# Design review: a nanobody against Treponema pallidum HPr

The starting design is a 120-residue nanobody (VHH) with no dependable predicted placement on its target, the phosphocarrier protein HPr from Treponema pallidum. All structures and shifts in binding described here are computational predictions rather than observations.

Target sequence: MVVKTVRVLNRAGVHARPAALIVQAASRFDSKIMLVRDTIRVNAKSIMGVMAMAAGCGSELELVVEGPDEVAALSAIERLFQNKFEEE

Starting nanobody: EVQLVESGGGLVQPGRSLTLSCAASGFTYSNTFYGWYRQAPGKQRELVAAINDVETAYIDSVRGRFTISRDNAKNSIYLQMNSLRPEDTALYYCARIDVPLSTARVTEYWGQGTQVTVSS

A model of the two together, with the target as the first chain:
């Protein structure tokens, strides 16, 4: 199991497009991938869960990954946050 | 052509109910979902509820009060809004989000919106 804090850096936050990018990337991996904000814990492979998290700009999330490809999965998801989902 | 037409908005007293409808047309792709969004004056547009072939999701402020549903025979998406509060006052939009598996591109289609006003 690997855990890392990620931060929402794009101005619009995790709206429909960033949510879709997260789900697409997460779904390529066998590992369980969770995003945690305060009391909200969502499966990063569930578009409905990620959207309902409603994470705004500046929000910090825990990225929790466990599985056979957990290191690669963590890196892939972290990169989306670091690149601001290719948005301002 | 994808077209989304919302209806069912209106002026209601607090505690009452409304049902919003979204008539959807056009073709469907895999990895498509529909959502209801709302925008209050001076605020950013926010998700309210979303639905796809597998599951539904709601933001916390409407969970237990609002229900999103889909009627595939009528190509329609509904939002049942119960126990309405003044803070639910907003322009409500139906949206379709296409997420093609082979690209990072997301396509969003938006309706024109239907006004919901909750006031004494």
């Amino acid at each position: 199991m690997v855990v890392k804090t990620v931060r929402v850096l794009n101005r619009a936050g995790v709206h429909a497009r960033p949510a879709a990018l997260i789900v697409q990337a997460a779904s390529r991996f066998d590992s369980k991938i969770m995003l945690v904000r305060d009391t909200i814990r969502v499966n990063a492979k569930s578009i409905m869960g990620v959207m309902a998290m409603a994470a705004g700009c500046g929000s910090e999330l825990e990225l929790v990954v466990e599985g056979p490809d957990e290191v690669a999965a963590l890196s892939a998801i972290e990169r989306l946050f670091q690149n601001k989902f290719e948005e301002e | 052509e994808v077209q989304l037409v919302e209806s069912g908005g209106g002026l209601v007293q607090p505690g009452r109910s409304l049902t919003l409808s979204c008539a959807a047309s056009g073709f469907t792709y895999s990895n498509t979902f529909y959502g209801w969004y709302r925008q209050a004056p001076g605020k950013q547009r926010e998700l309210v509820a979303a639905i796809n072939d597998v599951e539904t999701a709601y933001i916390d402020s409407v969970r237990g009060r609002f229900t999103i549903s889909r009627d595939n025979a009528k190509n329609s998406i509904y939002l049942q809004m119960n126990s309405l509060r003044p803070e639910d006052t907003a322009l409500y939009y139906c949206a379709r989000i296409d997420v093609p598996l082979s690209t990072a591109r997301v396509t969003e289609y938006w309706g024109q919106g239907t006004q919901v006003t909750v006031s004494s």

Residues are numbered sequentially along each chain, not by an antibody scheme. Each step changes the current lead, meaning the best design so far, and is judged against it.

## In and around CDR2

Step 1 is E55M, which replaces an acidic CDR2 side chain with a flexible, nonpolar one. With the starting pose unsettled, the binder's Glu55 has no assignable partner on the target. The variant ranks lower and is dropped. Its placement is also uncertain, so contacts offer no explanation, though the loss of a charged, water-loving group may matter.

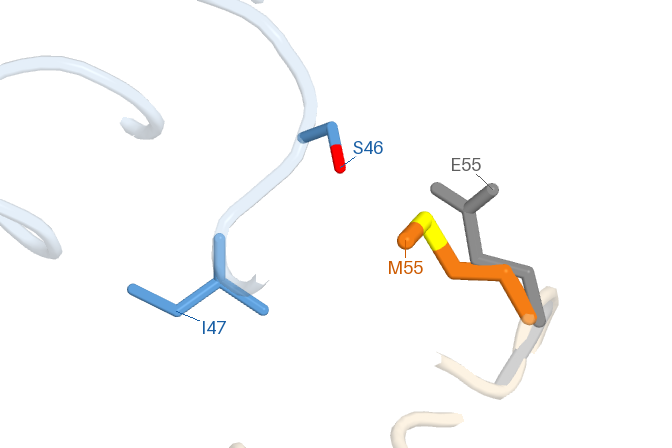
E55M near target Ser46 and Ile47, with the old binder laid onto the new pose; in the close-ups, the old side chain is gray, the new one orange and target residues blue. Dashes in these pictures mark polar contacts in a single prediction; the text goes by what most predictions agree on, which may be fewer bonds.

Step 2, A50F, puts an aromatic ring on the binder's Ala50, whose contacts are likewise undefined. The modelled interaction gets weaker, and alanine stays. No reliable pose emerges with Phe50. The ring may need more room than this position offers, but that is an inference from size alone.

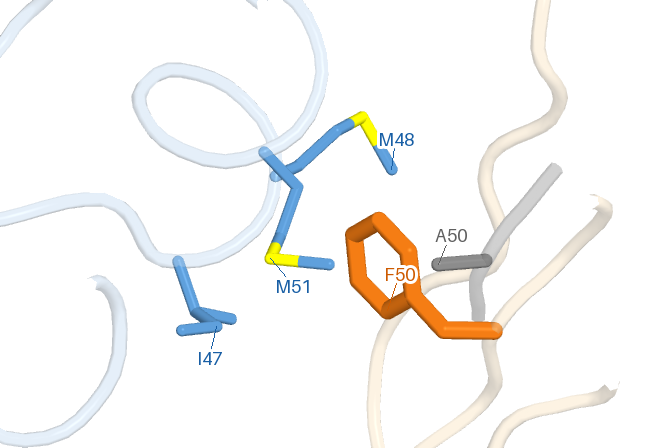
A50F with target Ile47, Met48 and Met51.

In step 3, T56M trades the binder's short, polar Thr56, which has no established partner, for a longer and greasier residue. The change is predicted to be harmless but brings no gain, so it is not kept. The complex remains unresolved, with no sign that the threonine hydroxyl is essential.

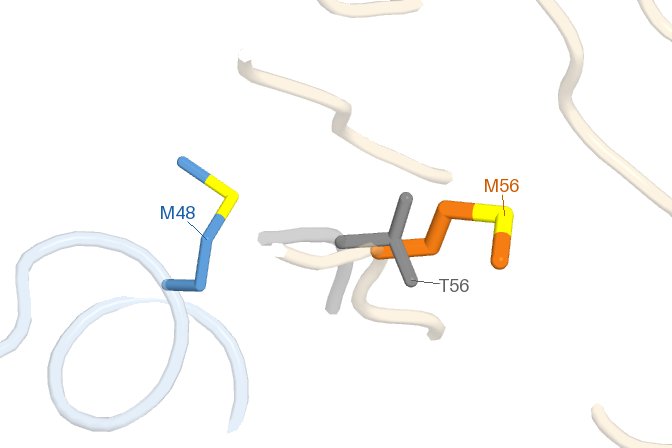
T56M with target Met48.

## The CDR3 loop and the CDR2 flank

Step 4 shortens the binder's Ile97, near the base of CDR3, with I97V. What the isoleucine touches is unknown. The design ranks about level with the current lead, which stays in place. Val97 cannot be located reliably against the target either, and the similarity of these two branched, nonpolar residues may explain the flat result.

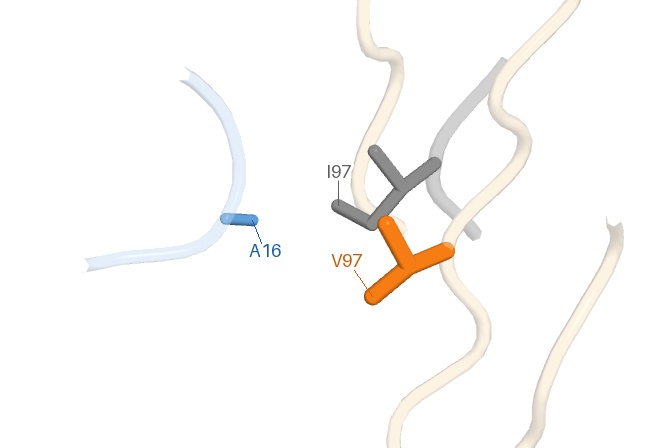
I97V with target Ala16.

Step 5, A57V, adds branching to the binder's Ala57, a CDR2 residue without defined contacts. Predicted binding is essentially unchanged, and alanine is retained. The valine variant has no settled orientation, so there is no telling whether its extra carbons reach the target.

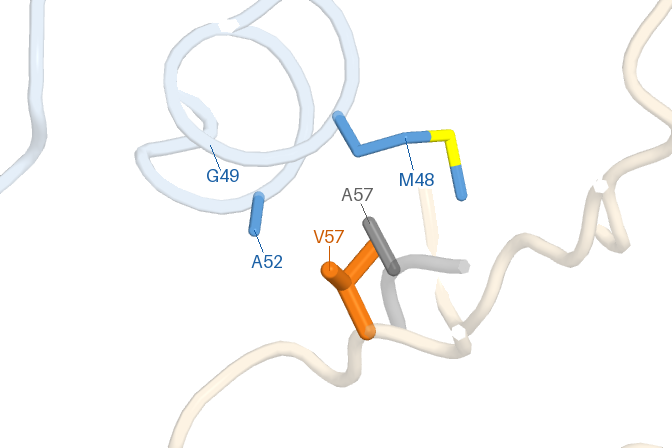
A57V with target Met48, Gly49 and Ala52.

Step 6 is V106Q in CDR3, where the binder's Val106 cannot be tied to any target residue. The result is expected to be a weaker binder and is set aside. The position of Gln106 is uncertain too. A plausible reading is that a compact, nonpolar side chain serves better here than a flexible amide, which is costly to bury without a hydrogen-bond partner.

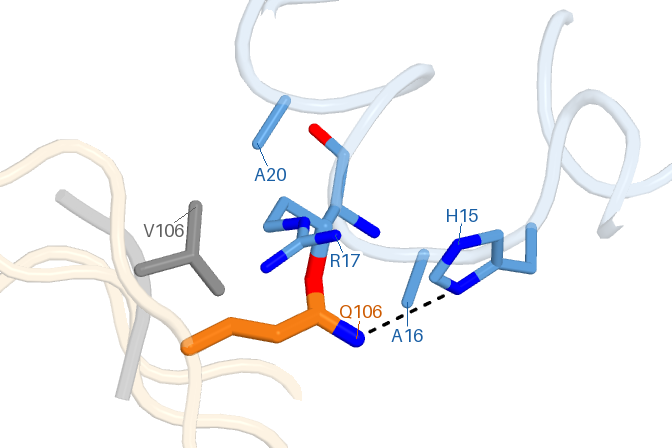
V106Q with target His15, Ala16, Arg17 and Ala20.

Step 7 tries an aromatic residue in CDR2 with E55Y, while the partners of the binder's Glu55 remain undetermined. The change is expected to hurt, so glutamate stays. There is no trustworthy pose to interpret. Tyrosine and methionine differ in shape, but both remove a charge and add nonpolar surface, which may be their shared liability.

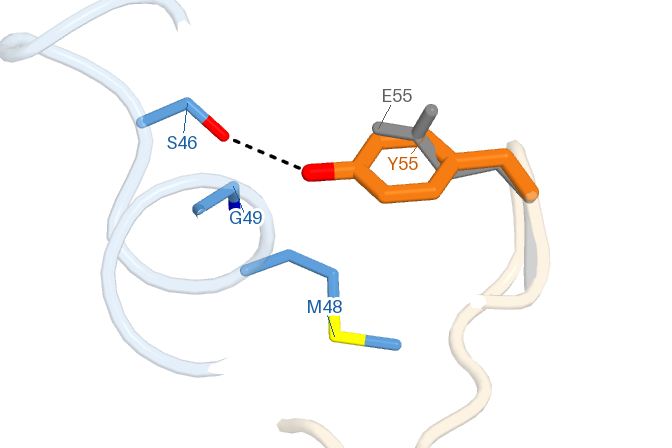
E55Y with target Ser46, Met48 and Gly49, the old binder laid onto the new pose.

In step 8, A104F greatly enlarges the binder's Ala104, a CDR3 residue with no assigned contacts. The modelled interaction is about as strong as before, and the change is left behind. The binder still lacks a definite placement. The position seems to accept a ring without profiting from it.

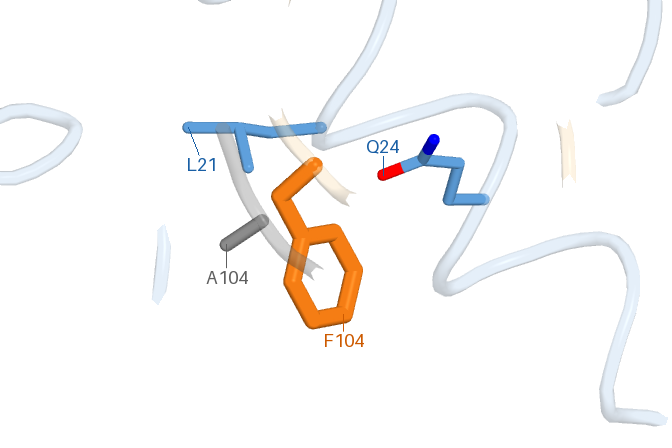
A104F with target Leu21 and Gln24.

Step 9, T107Y, places a ring farther along CDR3, at the binder's Thr107, whose relation to the target is also unknown. The ranking hardly moves, and threonine is retained. Tyrosine often supplies broad packing in antibody interfaces, but here it yields no convincing pose.

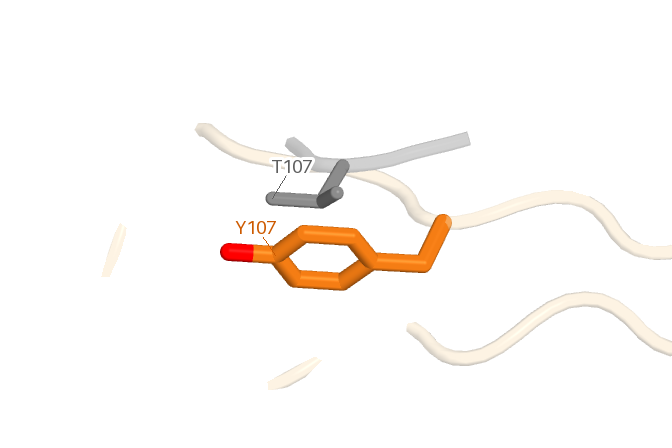
T107Y, with no target residue close enough to be drawn.

Step 10, A104G, removes the methyl group of the binder's Ala104, which still has no identifiable partner. The change is predicted to be neutral and is not adopted. Placement remains ambiguous. Since glycine and phenylalanine fare alike, side-chain size here is probably not what limits the starting design.

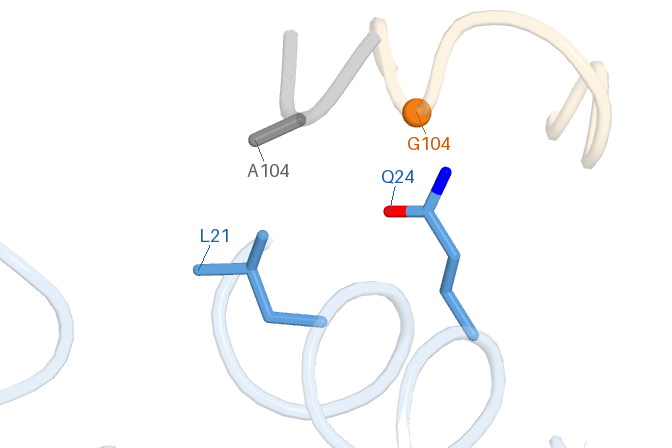
A104G with target Leu21 and Gln24.

Step 11 is P100N, exchanging a rigid CDR3 proline for a small polar residue. The binder's Pro100 has no contacts that can be specified. The modelled interaction gets much stronger, and this variant becomes the current lead.

The binder now has a pose that can be interpreted, yet Asn100 makes no consistent contact with the target, so the benefit appears indirect. Proline restricts backbone angles and lacks an amide hydrogen. Replacing it may let CDR3 take a shape that brings neighboring residues onto HPr. This step cannot separate the value of gaining asparagine from that of losing proline.

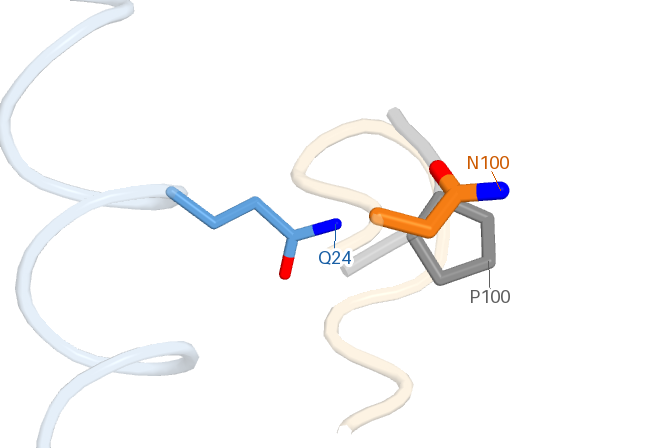
P100N with target Gln24.

Step 12, L101N, puts asparagine at the next position. In the current lead, the binder's Leu101 rests against target Val23 and forms a backbone hydrogen bond to target Gln24, both in a helix. The variant ranks far lower, and leucine is kept.

With Asn101, the binder loses its defined placement. Asparagine is roughly leucine's shape but polar, making it a poor partner for valine. The likely lesson is that nonpolar packing holds this part of the loop where its backbone can hydrogen-bond, so even a backbone contact can depend on the side chain.

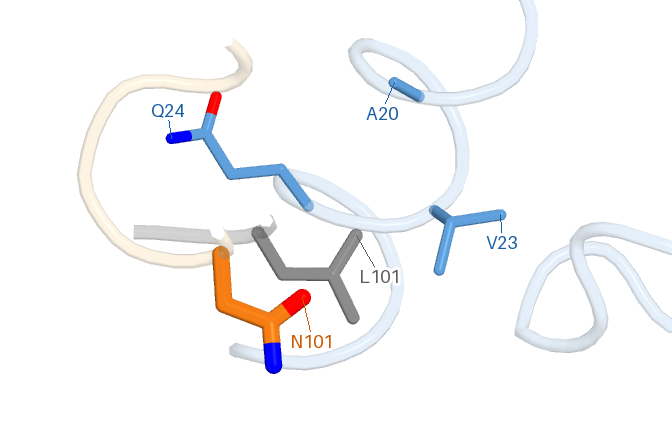
L101N with target Ala20, Val23 and Gln24.

## CDR1, CDR2 and the surface around target Met48

Step 13 is N31G in CDR1, where the binder's Asn31 has no persistent contact with HPr. The change is predicted to be slightly helpful and joins P100N in the current lead. Gly31 has no regular partner either, so direct contacts do not explain the gain. Glycine's wider range of backbone angles may let the loop settle a little more comfortably.

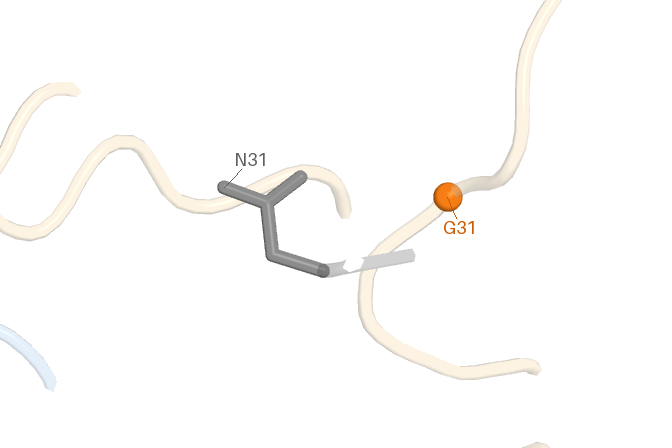
N31G, with the old binder laid onto the new pose and no target residue near enough to be drawn.

Step 14, E55K, reverses a charge in CDR2. The binder's Glu55 only grazes target Ser46 and Met48 at this point. The variant is expected to bind about as well as the current lead and is not carried forward.

Lys55 brushes target Met48, while the binder's Val99 picks up packing against target Ile47, with no net benefit. Tolerance of the opposite charge argues against a specific salt bridge. Taken with the methionine and tyrosine results, it suggests that this position prefers a charged, well-solvated side chain of either sign, although those two were tried in the starting design.

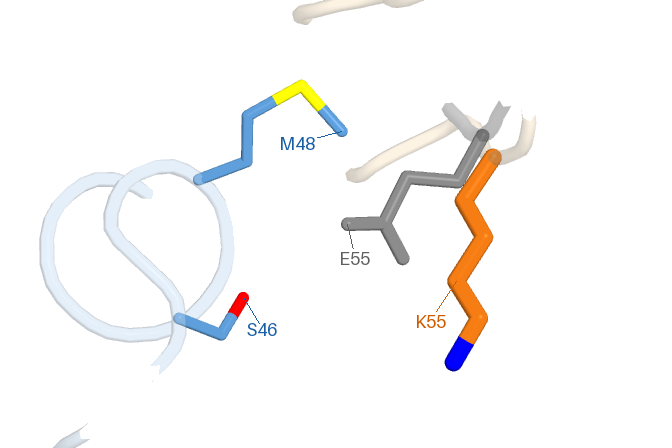
E55K with target Ser46 and Met48.

In step 15, N52V replaces the binder's Asn52, which lies against target Met48, with a branched, nonpolar residue. The change is predicted to be very harmful, and asparagine stays. The Val52 design no longer holds a clear pose. Although valine might seem a natural partner for methionine, its branching close to the backbone may distort CDR2, or the asparagine amide may be needed to support the loop's shape.

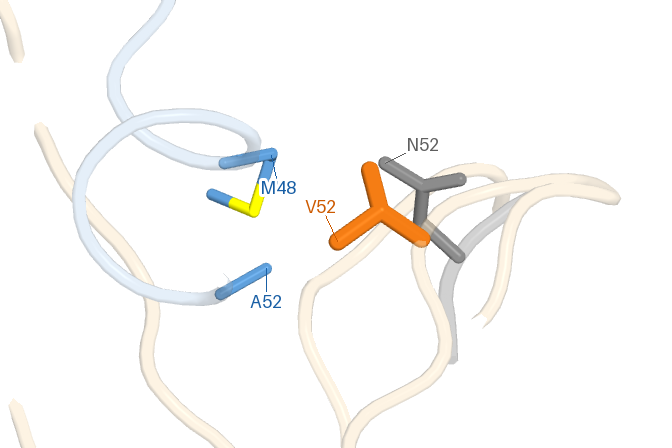
N52V with target Met48 and Ala52, the old binder laid onto the new pose.

Step 16 is F33M in CDR1. The binder's Phe33 sits on a nonpolar helical patch formed by target Ile47, Met48 and Met51. The design ranks slightly higher and becomes the current lead, carrying N31G/F33M/P100N.

Met33 meets the same target residues, and the binder's Leu101 gains packing against target Ala20. Methionine preserves the nonpolar character but can bend where a ring cannot. It may fit the patch more easily and allow CDR3 to settle closer to the target.

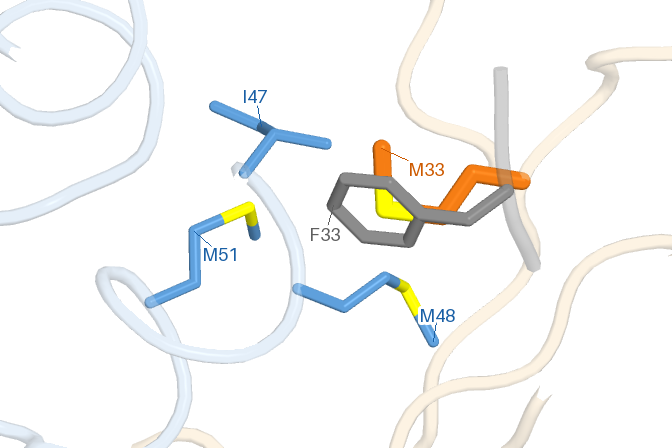
F33M with target Ile47, Met48 and Met51.

Step 17 applies E55M to this updated background, in which the binder's Glu55 is packed against target Met48. The modelled interaction gets much weaker, and the change is rejected. With Met55, the binder's orientation becomes uncertain, leaving no new contacts to assess.

Methionine has now ranked below glutamate both in the starting design and in one with a defined pose. One interpretation is that position 55 lies at the rim of the patch, where glutamate or lysine can touch the target while keeping a charged tip in water. An uncharged, greasier residue might instead encourage competing arrangements.

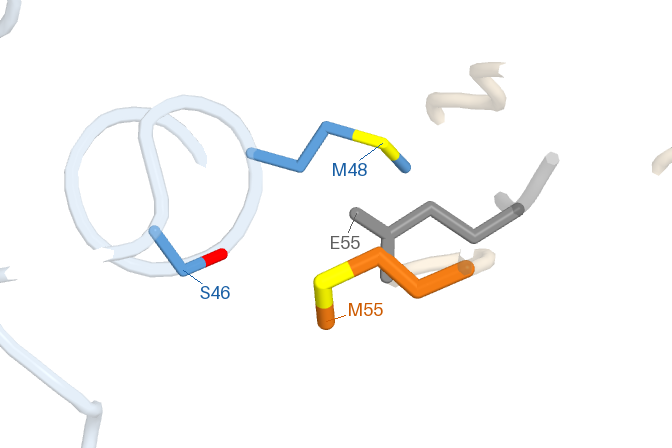
E55M with target Ser46 and Met48.

Step 18, G31N, restores the original CDR1 residue in the presence of Met33. The binder's Gly31 has no stable target partner beforehand. The change is predicted to be probably harmful, and glycine stays.

Asn31 makes no lasting contact either, but the interface shifts elsewhere. The binder's Ala104 gains packing against target Gln24, while its framework Leu47 loses target Ala52 and its Leu101 loses target Ala20. Though uncertain, the result agrees with step 13 and suggests that position 31 subtly affects how the whole binder sits.

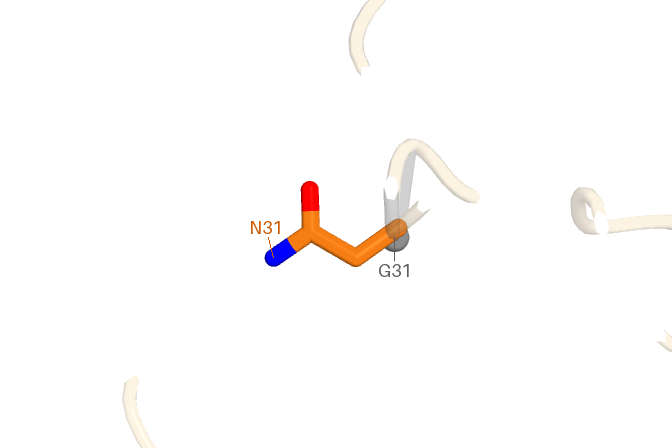
G31N, with no target residue close enough to be drawn.

## The whole interface

The best design overall is N31G/F33M/P100N, from step 16. It is expected to be a much stronger binder than the start, with a large predicted gain from P100N and slight ones from N31G and F33M. Confidence in its modelled interface is moderate.

Final nanobody: EVQLVESGGGLVQPGRSLTLSCAASGFTYSGTMYGWYRQAPGKQRELVAAINDVETAYIDSVRGRFTISRDNAKNSIYLQMNSLRPEDTALYYCARIDVNLSTARVTEYWGQGTQVTVSS

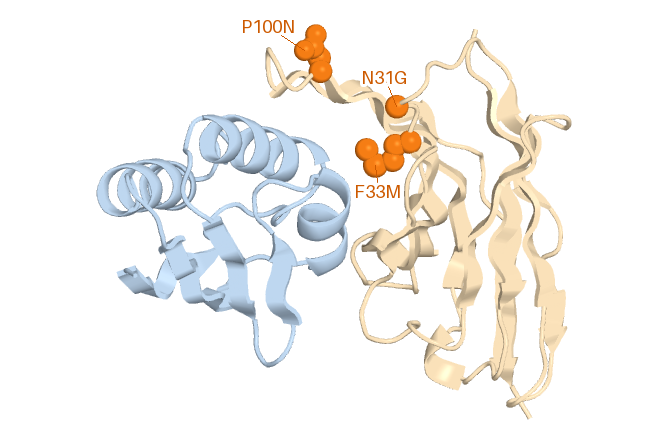
The final complex, with the target pale blue, the binder pale orange and the side chains that differ from the start as orange spheres.

## What the HPr surface asks of a binder

The predictions favor covering two mostly helical patches. One centers on target Met48 and includes Ile47, Met51 and Ala52. The binder's Met33 lies across target Ile47, Met48 and Met51, and its framework Leu47 meets target Met51 and Ala52. Binder Ala50, Glu55 and Ala57 gather around target Met48, while binder Asp60 reaches target Ile40 on a nearby strand.

On this side of the binder, the predictions favor a nonpolar residue at 33, with methionine slightly ahead of phenylalanine, along with asparagine at 52 and a long, charged residue at 55. Small alanine is preferred to phenylalanine at 50, though that comparison comes from designs without a clear pose.

The other patch runs along the target helix from Ala16 to Gln24 and is met by CDR3. Binder Leu101 covers target Ala20 and Val23, binder Ala104 covers target Ala20 and Leu21, and binder Val106 lies against target Ala16 and Arg17. Backbone hydrogen bonds link binder Leu101 and Ser102 to target Gln24, and binder Ala104 to target Arg17. The predictions favor aliphatic side chains at binder positions 101 and 106. The apparent freedom at 104, like that at 56, 57, 97 and 107, comes from the starting design and may not hold in the final pose.

Loop shape also seems to count, since the binder's Asn100 and, more modestly, Gly31 are favored without steadily touching HPr. The predictions argue against proline at 100, polar amides at 101 or 106, a bulky ring at 50, valine at 52, and methionine or tyrosine at 55. Although much of this target surface is nonpolar, they favor keeping the existing nonpolar anchors and the polar residues beside them over adding more hydrophobic bulk.